Side-chain replacements in a minibinder against rat GTPase IMAP family member 8

The surface covered by the binder lay on the AIG1-type G domain of GTPase IMAP family member 8 from Rattus norvegicus. It consisted mainly of a helix bearing both charged and nonpolar side chains, bordered by loops, one of which presented a tryptophan.

Target sequence: KELLNIILLGRSGVGKSATGNTILGRPAFVSQLRAQPVTSRSQSGRRTLDWQDIVVVDTPSLNQMSGTEKNPAQLKKEIKQCLLQNCEEGMKVFVLVFQLGRFTQEDEAVVEQLEASFEENIMKYMIVLFTRKEDLGDGDLYDFTNNTKNKVLKRIFKKCKGRVCAFNNKETGEDQETQVKALLTIANDLKRSYDEHSTSWMDQLKSAVG

Starting minibinder, 65 residues: VSMEELEALVDEVGRRAALMGDEKLAVEAYDAKFRIFKGNLSEEEREENYRRAQAMLEELERRAQ

The two are predicted to dock like this:
């Protein structure tokens, strides 16, 4: 069996933990916002599938990890710590979570902070995920991504090479599983690049100093 | 149709579906990978899955225009 680590990134309020629960098919991260003692620490859940094992890492909000000074080195250390504490041996992908219809200056700052901390390298392993998929109505996510006039969104869509999906985190049953399989297909496409030639960047990220 | 040829085609469908954001075809590619992973497909089953994957690829190429 192959193991896939999915690291969720995003600001508070976008549905990051709910997205993790959808991927895991259970409420693994239910109490975090209310309990507050877990907002400063990462946690993970595991899901076993027939041909693939999945570890989902729910990180603290990106604005919490960056700190008040928005220091790129600090964000990098915090993300490295999340990986060291939660990931298992295997492929890693990052899922950057935004809320559909509510892409704000805080979200732009998230993108800019990731770019400052990791340059283009993290985007090679990144999938953009929009929550609130139901807000598209009859619309098509592909049309949304191609027609946006927001410069920051255009930039990250290009850097992620079009790896975009959307979740309705209120779906259950077969519809929930359809969303998860679509995400996993995108993630498994990255595996070919990962397996052919591991980059020194991913190796350096794994070797974080305490 | 060999298992290797089938897997290569299914992988290509999954890659293109993912890049185009075609959720339905991405799911069909994911399910096809699971059938390949289980192994033991009969020759008839391999041919059926190959035809399905070809149809999916043609659909993706039509949409890309």
């Amino acid at each position: 069996k192959e193991l896939l680590n999915i690291i969720l990134l995003g600001r508070s309020g976008v549905g990051k933990s709910a997205t993790g629960n959808t991927i895991l098919g259970r409420p693994a991260f239910v109490s975090q916002l209310r309990a507050q003692p877990v907002t400063s620490r990462s946690q993970s859940g595991r899901r076993t599938l027939d041909w693939q094992d999945i570890v989902v890492v729910d990180t603290p909000s990106l604005n919490q990890m960056s700190g008040t000074e928005k220091n790129p080195a600090q964000l990098k250390k915090e993300i490295k710590q999340c990986l060291l504490q939660n990931c298992e041996e295997g492929m890693k992908v990052f899922v950057l979570v935004f809320q559909l219809g509510r892409f704000t200056q805080e979200d732009e700052a998230v993108v800019e902070q990731l770019e400052a901390s990791f340059e283009e390298n993290i985007m090679k392993y990144m999938i953009v995920l929009f929550t609130r998929k139901e807000d598209l109505g009859d619309g098509d996510l592909y049309d949304f991504t191609n027609n946006t006039k927001n410069k920051v969104l255009k930039r990250i869509f290009k850097k992620c090479k079009g790896r975009v999906c959307a979740f309705n985190n209120k779906e259950t049953g077969e519809d929930q599983e359809t969303q998860v399989k679509a995400l996993l297909t995108i993630a498994n496409d990255l595996k070919r690049s990962y397996d052919e030639h591991s980059t020194s960047w991913m190796d350096q990220l794994k070797s974080a100093v305490g | 149709v060999s298992m290797e040829e089938l897997e290569a085609l299914v992988d290509e469908v999954g890659r293109r579906a993912a890049l185009m954001g075609d959720e339905k075809l991405a799911v069909e590619a994911y399910d096809a990978k699971f059938r390949i992973f289980k192994g033991n497909l009969s020759e008839e089953e391999r041919e059926e899955n190959y035809r399905r994957a070809q149809a999916m690829l043609e659909e993706l190429e039509r949409r890309a225009q």

All structures and binding effects described here came from computation rather than measurement. A script chose the replacements, and each variant was built on the running best and compared with it. Replacements were carried forward only where stated.

Y30V altered the binder's second helix, where Tyr30 lay against target Trp51, Lys181 and Leu184 and hydrogen-bonded to Gln52. The predicted outcome for engagement of the target was a loss. The variant could not be placed reliably on the target. A short, branched valine probably could not span the loop and helix as the aromatic ring had, and valine is also less suited to helices.

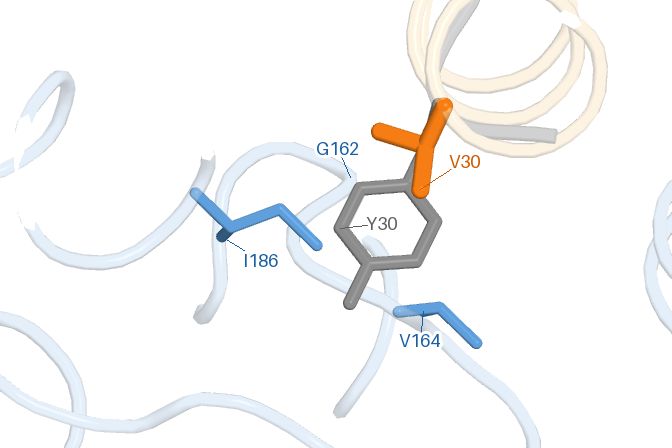
Y30V near target Gly162, Val164 and Ile186, with the old binder overlaid on the new pose (old side chain gray, new one orange, target residues blue). Here and below, any dashes link polar atoms that lie close in one sampled model; the description keeps to bonds found in a majority of the models.

A18G/M20S shortened two side chains in the binder's first helix: Ala18, which rested on target Ile186, and Met20, which grazed target Tyr142. By prediction, this variant may well have bound as tightly as the running best. Its position on the target was uncertain, so contacts could not explain the result.

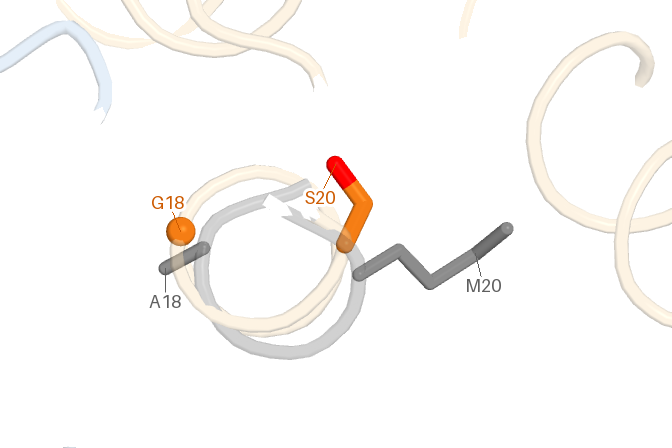
A18G/M20S, with the old binder overlaid on the new pose and no target residue close enough to draw.

G14Q added a side chain at binder Gly14, in the first helix, which only brushed target Thr185. Judged against the running best, it probably conferred diminished binding in the model. No dependable pose emerged, but a glutamine may have been too large for the space beside the target helix.

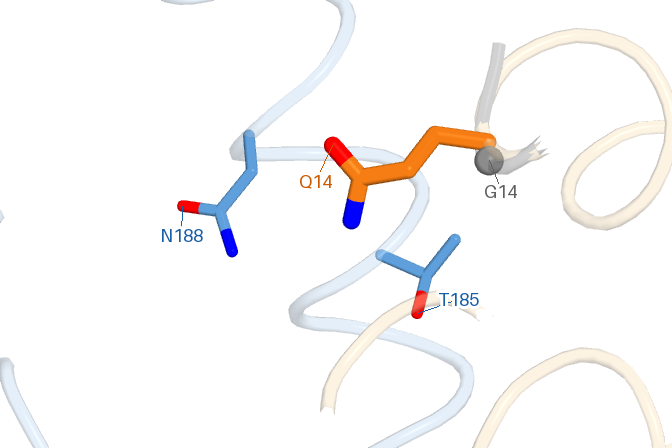
G14Q with target Thr185 and Asn188.

R15N replaced the neighboring binder Arg15, which lay against target Asp189 and near the like charge of Arg192. Relative to the running best, it was predicted to make a poorer binder, though with some doubt. The new contacts could not be established. Losing a long, positive side chain beside Asp189 may have outweighed any relief from repulsion.

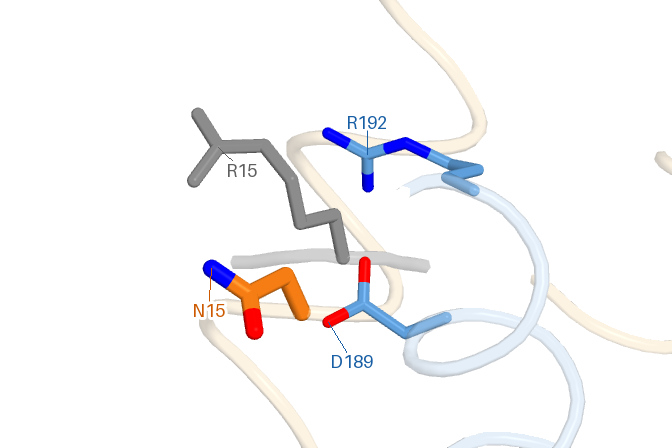
R15N with target Asp189 and Arg192.

A18V/E23D changed binder Ala18, on target Ile186, and second-helix Glu23, which formed a salt bridge with target Lys133 and touched Thr178 and Ala182. In terms of predicted binding, the pair presumably left the binder on par with the running best. Val18 reached target Cys165 and Ala182 as well as Ile186, while Asp23 kept the bridge but let go of Ala182. Gains and losses may have balanced.

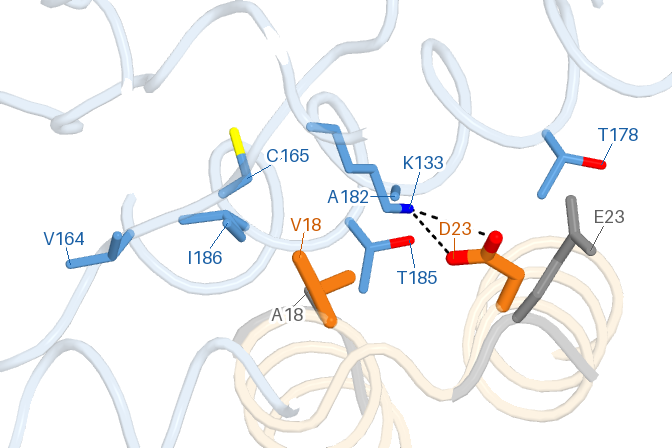
A18V/E23D with target Lys133, Cys165, Thr178, Ala182 and Ile186, the old binder overlaid on the new pose.

D22N removed the charge of Asp22, which sat in the loop between the binder's first two helices and made no lasting contact with the target. Its computed effect on binding was favorable, and the variant became the running best. Asn22 made no lasting contact either, and binder Glu23 lost its packing against target Thr178, so contacts did not explain the gain. Altered loop preferences or reduced negative charge may have contributed.

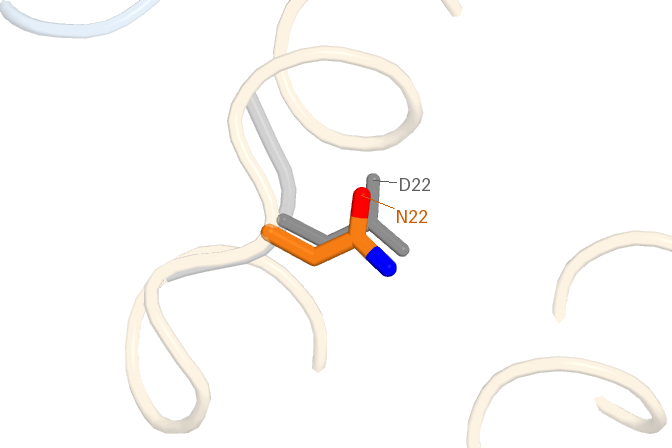
D22N, with no target residue close enough to draw.

D11Q/F34K replaced the binder's first-helix Asp11, which skimmed target Arg192, and second-helix Phe34, which leaned on target Asp50 and Trp51. The predicted outcome for engagement was an improvement, and both replacements were carried forward. Lys34 kept those contacts and added a salt bridge to Asp50, while Gln11 lightly touched target Asn188 and Arg192. The hydrogen bond from binder Tyr30 moved from target Gln52 to Asp50. The new charge pair was a plausible contributor, although neither replacement was tested alone.

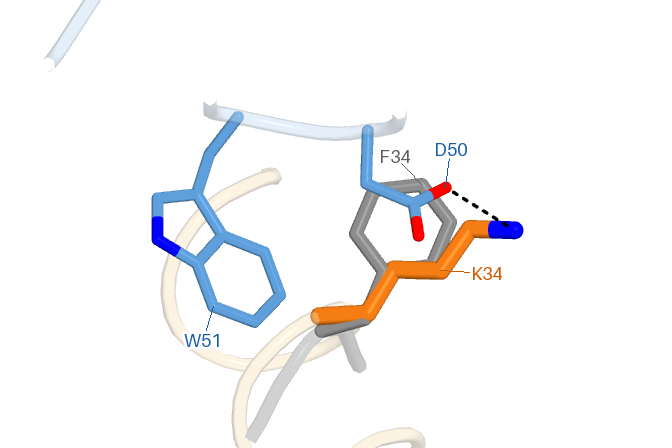
F34K with target Asp50 and Trp51.

Q11Y put an aromatic ring in place of binder Gln11, then in marginal contact with target Asn188 and Arg192. Taken alone, it was predicted to make the binder hold less tightly than the running best. Tyr11 settled against Arg192, and binder Leu19 and Met20 gained contact with target Lys161 and Tyr142, respectively. The added packing did not account for the loss; a flexible polar side chain may simply have suited this edge better.

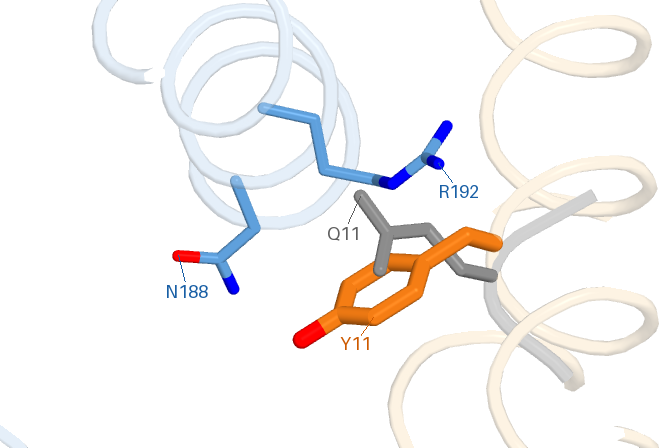
Q11Y with target Asn188 and Arg192.

M20S/D31Q changed binder Met20, which grazed target Tyr142, and second-helix Asp31, which formed a salt bridge with target Lys181. Judged against the running best, the pair conferred improved predicted binding, and both were kept. Ser20 and Gln31 only brushed those same partners. Elsewhere, binder Ala18 met target Thr185, Ala26 met target Ala182, and Tyr30 gained a backbone hydrogen bond with Thr185, while binder Glu23 left Ala182. Closer seating on the target helix may have more than repaid the lost bridge.

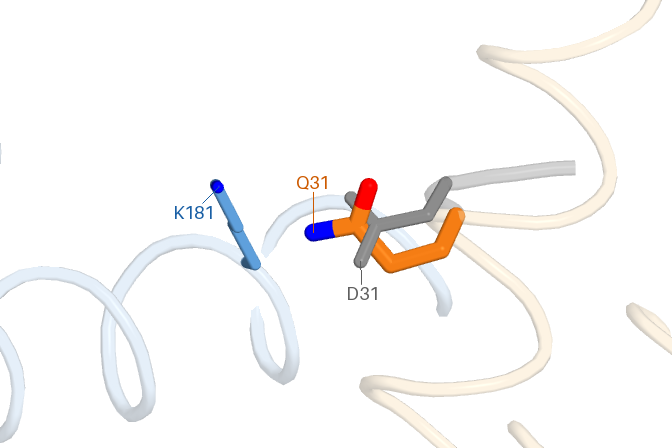
D31Q with target Lys181.

K34Y/F37I replaced binder Lys34, which paired with target Asp50 but lay near the like charge of Lys181, and binder loop residue Phe37, which rested on target Trp51. Relative to the running best, the pair made a poorer binder in the model. Tyr34 hydrogen-bonded to Asp50 and touched Trp51, Ile37 stayed on Trp51, and binder Tyr30 lost its backbone bond with target Thr185. Giving up the salt bridge, the aromatic contact at position 37, or both could have been responsible.

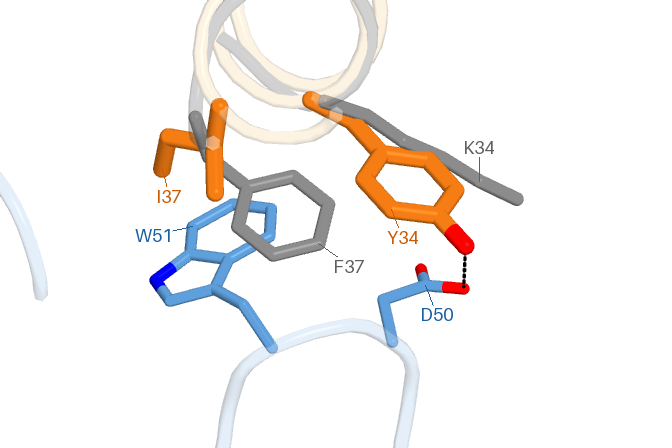
K34Y/F37I with target Asp50 and Trp51.

G21W placed a large ring at binder loop residue Gly21, which scarcely reached target Asp140 and Tyr142. In terms of computed binding, it presumably left the binder level with the running best. Trp21 lay against target Tyr142, Thr145 and Gly162 and hydrogen-bonded to the Gly162 backbone. However, binder Arg15 left target Asp189, and binder Tyr30 lost its bond with Thr185, so the new contacts may have come at the expense of existing ones.

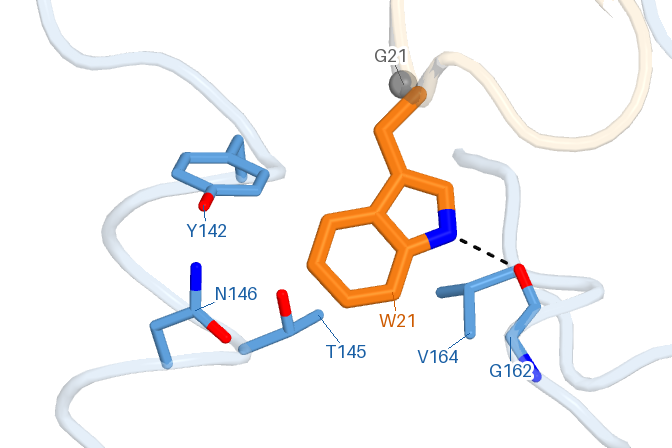
G21W with target Tyr142, Thr145 and Gly162.

Y30F/Q31D removed the hydroxyl of binder Tyr30, which had hydrogen bonds with target Asp50 and Thr185 and lay among Trp51, Lys181 and Leu184. It also restored an acid at binder Gln31, which brushed Lys181. The computed effect on binding was strongly unfavorable. Phe30 kept the packing but neither hydrogen bond, and Asp31 regained its bridge to Lys181 while approaching the negative Asp50. Both lost bonds and repulsion plausibly contributed, though their shares could not be separated.

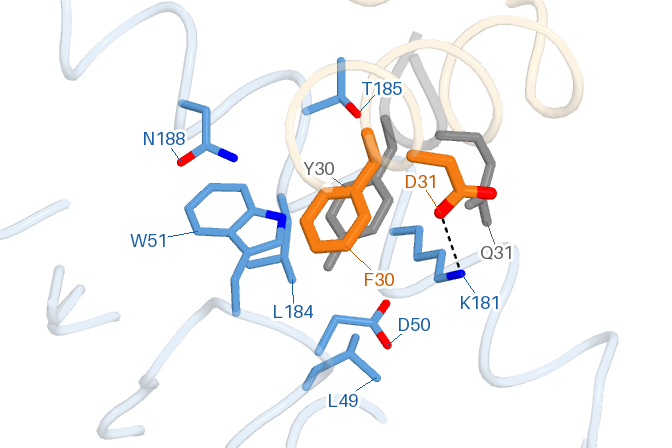
Y30F/Q31D with target Asp50, Trp51, Lys181, Leu184 and Thr185.

Q11D/K33T changed binder Gln11, by now resting on target Arg192, and second-helix Lys33, which lay along target Trp51. The predicted outcome for engagement was a large loss. No reliable pose was obtained. Threonine lacks the long chain that lysine can lay over a ring, and both replacements made the binder more negative; either effect might have mattered.

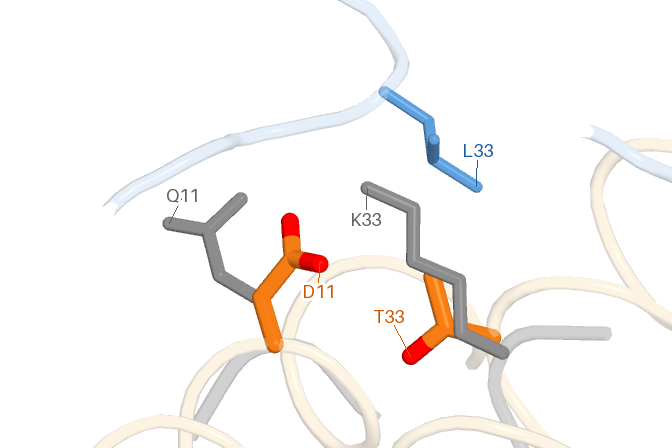
Q11D/K33T with target Leu33, the old binder overlaid on the new pose.

K33Q changed only binder Lys33, the residue alongside target Trp51. By prediction, this variant may well have bound as tightly as the running best. Gln33 stayed on Trp51. Binder Gln11 gained a backbone hydrogen bond with target Arg192, while binder Arg15 moved off Arg192 and Tyr30 lost its bond with target Thr185. Position 33 therefore appeared not to need a positive charge, provided it still reached the ring.

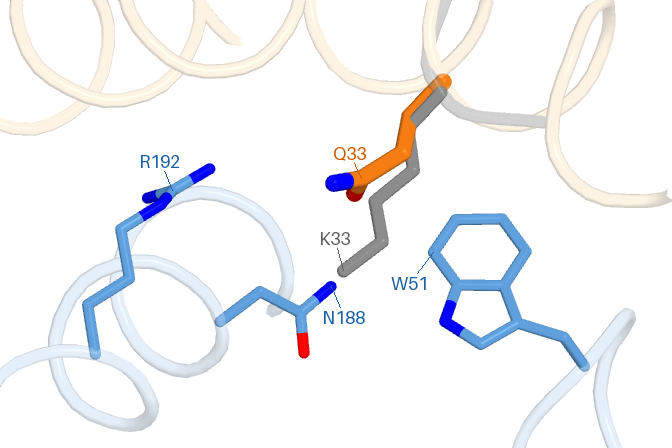
K33Q with target Trp51, Asn188 and Arg192.

L19E/V27R introduced charges at the binder's first-helix Leu19, which skimmed target Lys161, Gly162 and Arg163, and second-helix Val27, which sat against target Thr178 and Ala182. Judged against the running best, the pair conferred greatly diminished predicted binding. The binder could not be positioned with confidence. Arginine was probably hard to fit where valine had met the target helix, although the glutamate could also have been at fault.

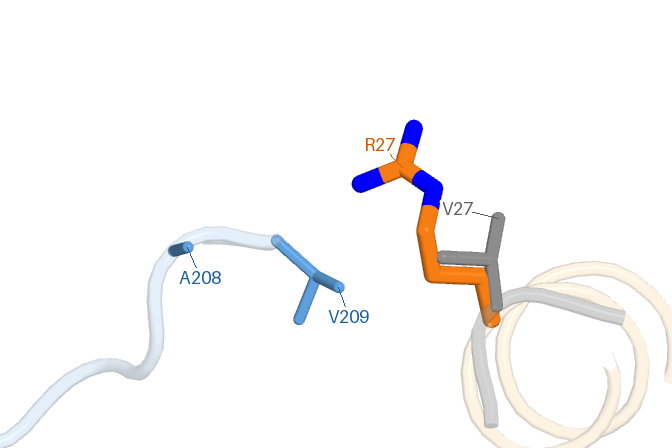
V27R with target Ala208 and Val209, the old binder overlaid on the new pose.

Q11W exchanged binder Gln11, against target Arg192, for tryptophan. Relative to the running best, it was expected to make a poorer binder. Trp11 held the contact with Arg192, but binder Arg15 lost its own, along with the close approach of like charges. Together with Q11Y, this suggested that bulky rings suited the position less well than glutamine.

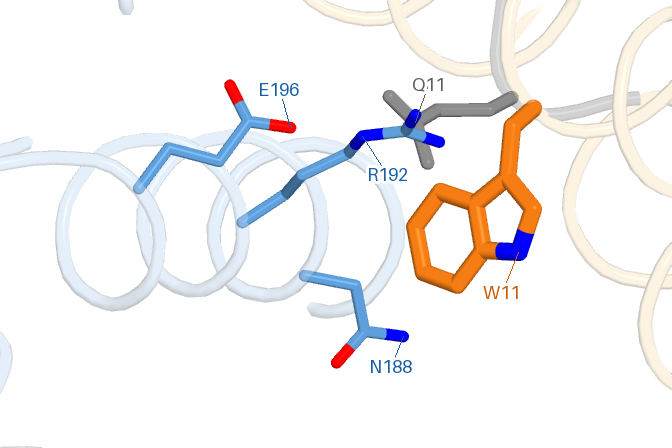
Q11W with target Asn188, Arg192 and Glu196.

Q11D/L19E placed acids at binder Gln11, on target Arg192, and Leu19, at the fringe of the target loop from Lys161 to Arg163. In terms of modelled binding, the pair presumably made the binder far inferior to the running best. No trustworthy pose was found, despite the basic target residues near both sites. Each replacement had already appeared in another large loss, which suggested that added negative charge on the first helix was unwelcome, although neither was isolated.

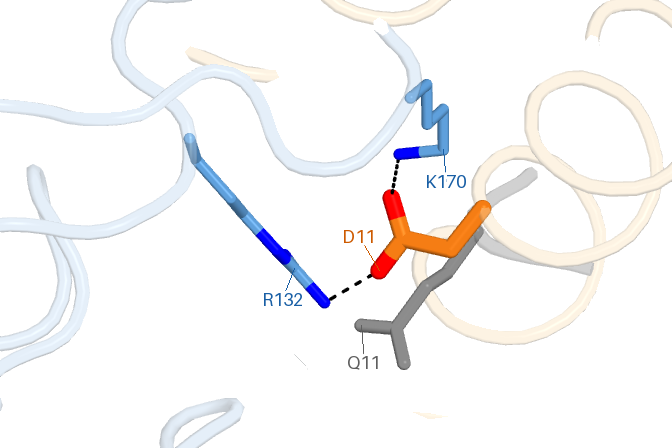
Q11D with target Arg132 and Lys170, the old binder overlaid on the new pose.

K34R/F37K changed binder Lys34, the partner of target Asp50, and binder Phe37, which rested on target Trp51. The predicted effect on binding was strongly unfavorable. The new contacts could not be assigned. Since arginine preserved the positive charge, losing the nonpolar contact at position 37 seemed the likelier cause, but a poor fit of Arg34 was not excluded.

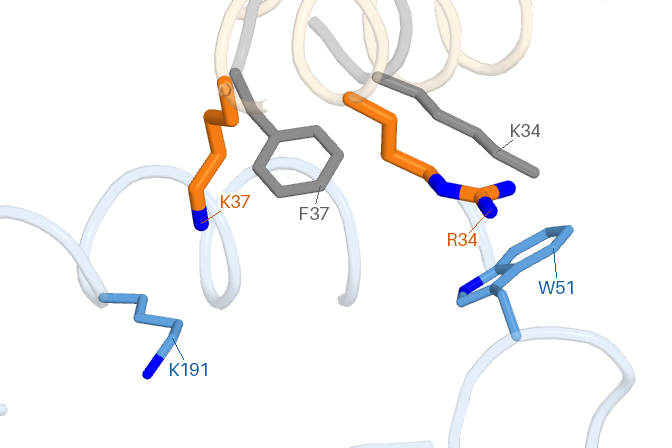
K34R/F37K with target Trp51 and Lys191, the old binder overlaid on the new pose.

G21L/Q31R enlarged binder Gly21, in faint contact with target Asp140 and Tyr142, and binder Gln31, which brushed target Lys181. The predicted outcome for engagement was essentially no change. Leu21 met target Tyr142, Thr145 and Val164, Arg31 formed a salt bridge with target Glu174, and binder Gln65 hydrogen-bonded to Tyr142. Binder Arg15 lost its packing on target Arg192 and Tyr30 its bond with target Thr185, which may have offset these gains.

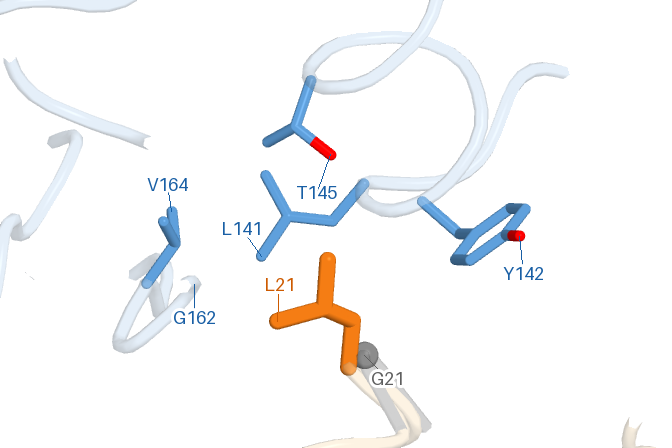
G21L with target Tyr142, Thr145 and Val164.

The best design overall was the variant that introduced M20S/D31Q, and it carried D11Q/M20S/D22N/D31Q/F34K in all. It was predicted to bind far better than the starting design, and its interface was modelled with moderate confidence.

Final sequence: VSMEELEALVQEVGRRAALSGNEKLAVEAYQAKKRIFKGNLSEEEREENYRRAQAMLEELERRAQ

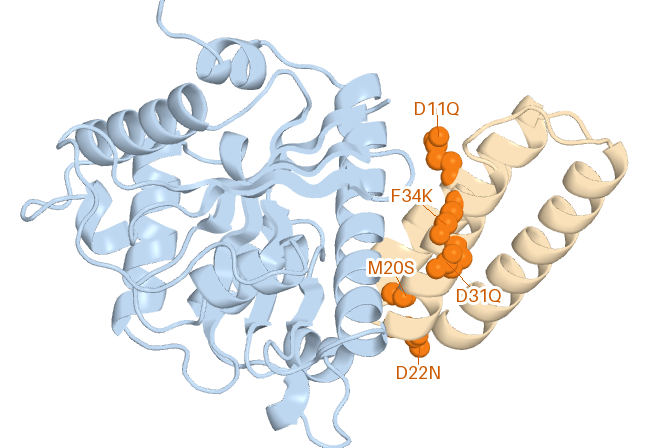
The final complex, with the target pale blue, the binder pale orange and the side chains of D11Q/M20S/D22N/D31Q/F34K as orange spheres.

The predictions favored a binder whose second helix spanned the target's Asp50 and Trp51 loop and the helix around Thr185. Binder position 30 lay at the center and did best as tyrosine, which offered both a ring and hydrogen bonding. Around it, the favored binder residues were a lysine at 34 to pair with Asp50, and a phenylalanine at 37 and a long side chain at 33, lysine or glutamine, to cover Trp51. The binder's small Ala18, Ala26 and Val27 sat against the target helix, its Glu23 paired with target Lys133, and its Gln11 and Arg15 covered the region of target Asp189 and Arg192. Neutral asparagine was preferred to aspartate at binder position 22, while Ser20 and Gln31 were favored as a pair.

The predictions argued against valine at binder position 30, large rings at 11 and, less certainly, enlarging Gly14 or shortening Arg15. On the evidence of paired replacements only, they also disfavored acids at 11 and 19, arginine at 27, phenylalanine at 30, threonine at 33, and replacing Lys34 and Phe37 together. Reaching from binder position 21 toward target Tyr142 added contacts without a predicted gain, suggesting that contacts at the rim were worth little if they loosened the hold on the central target helix.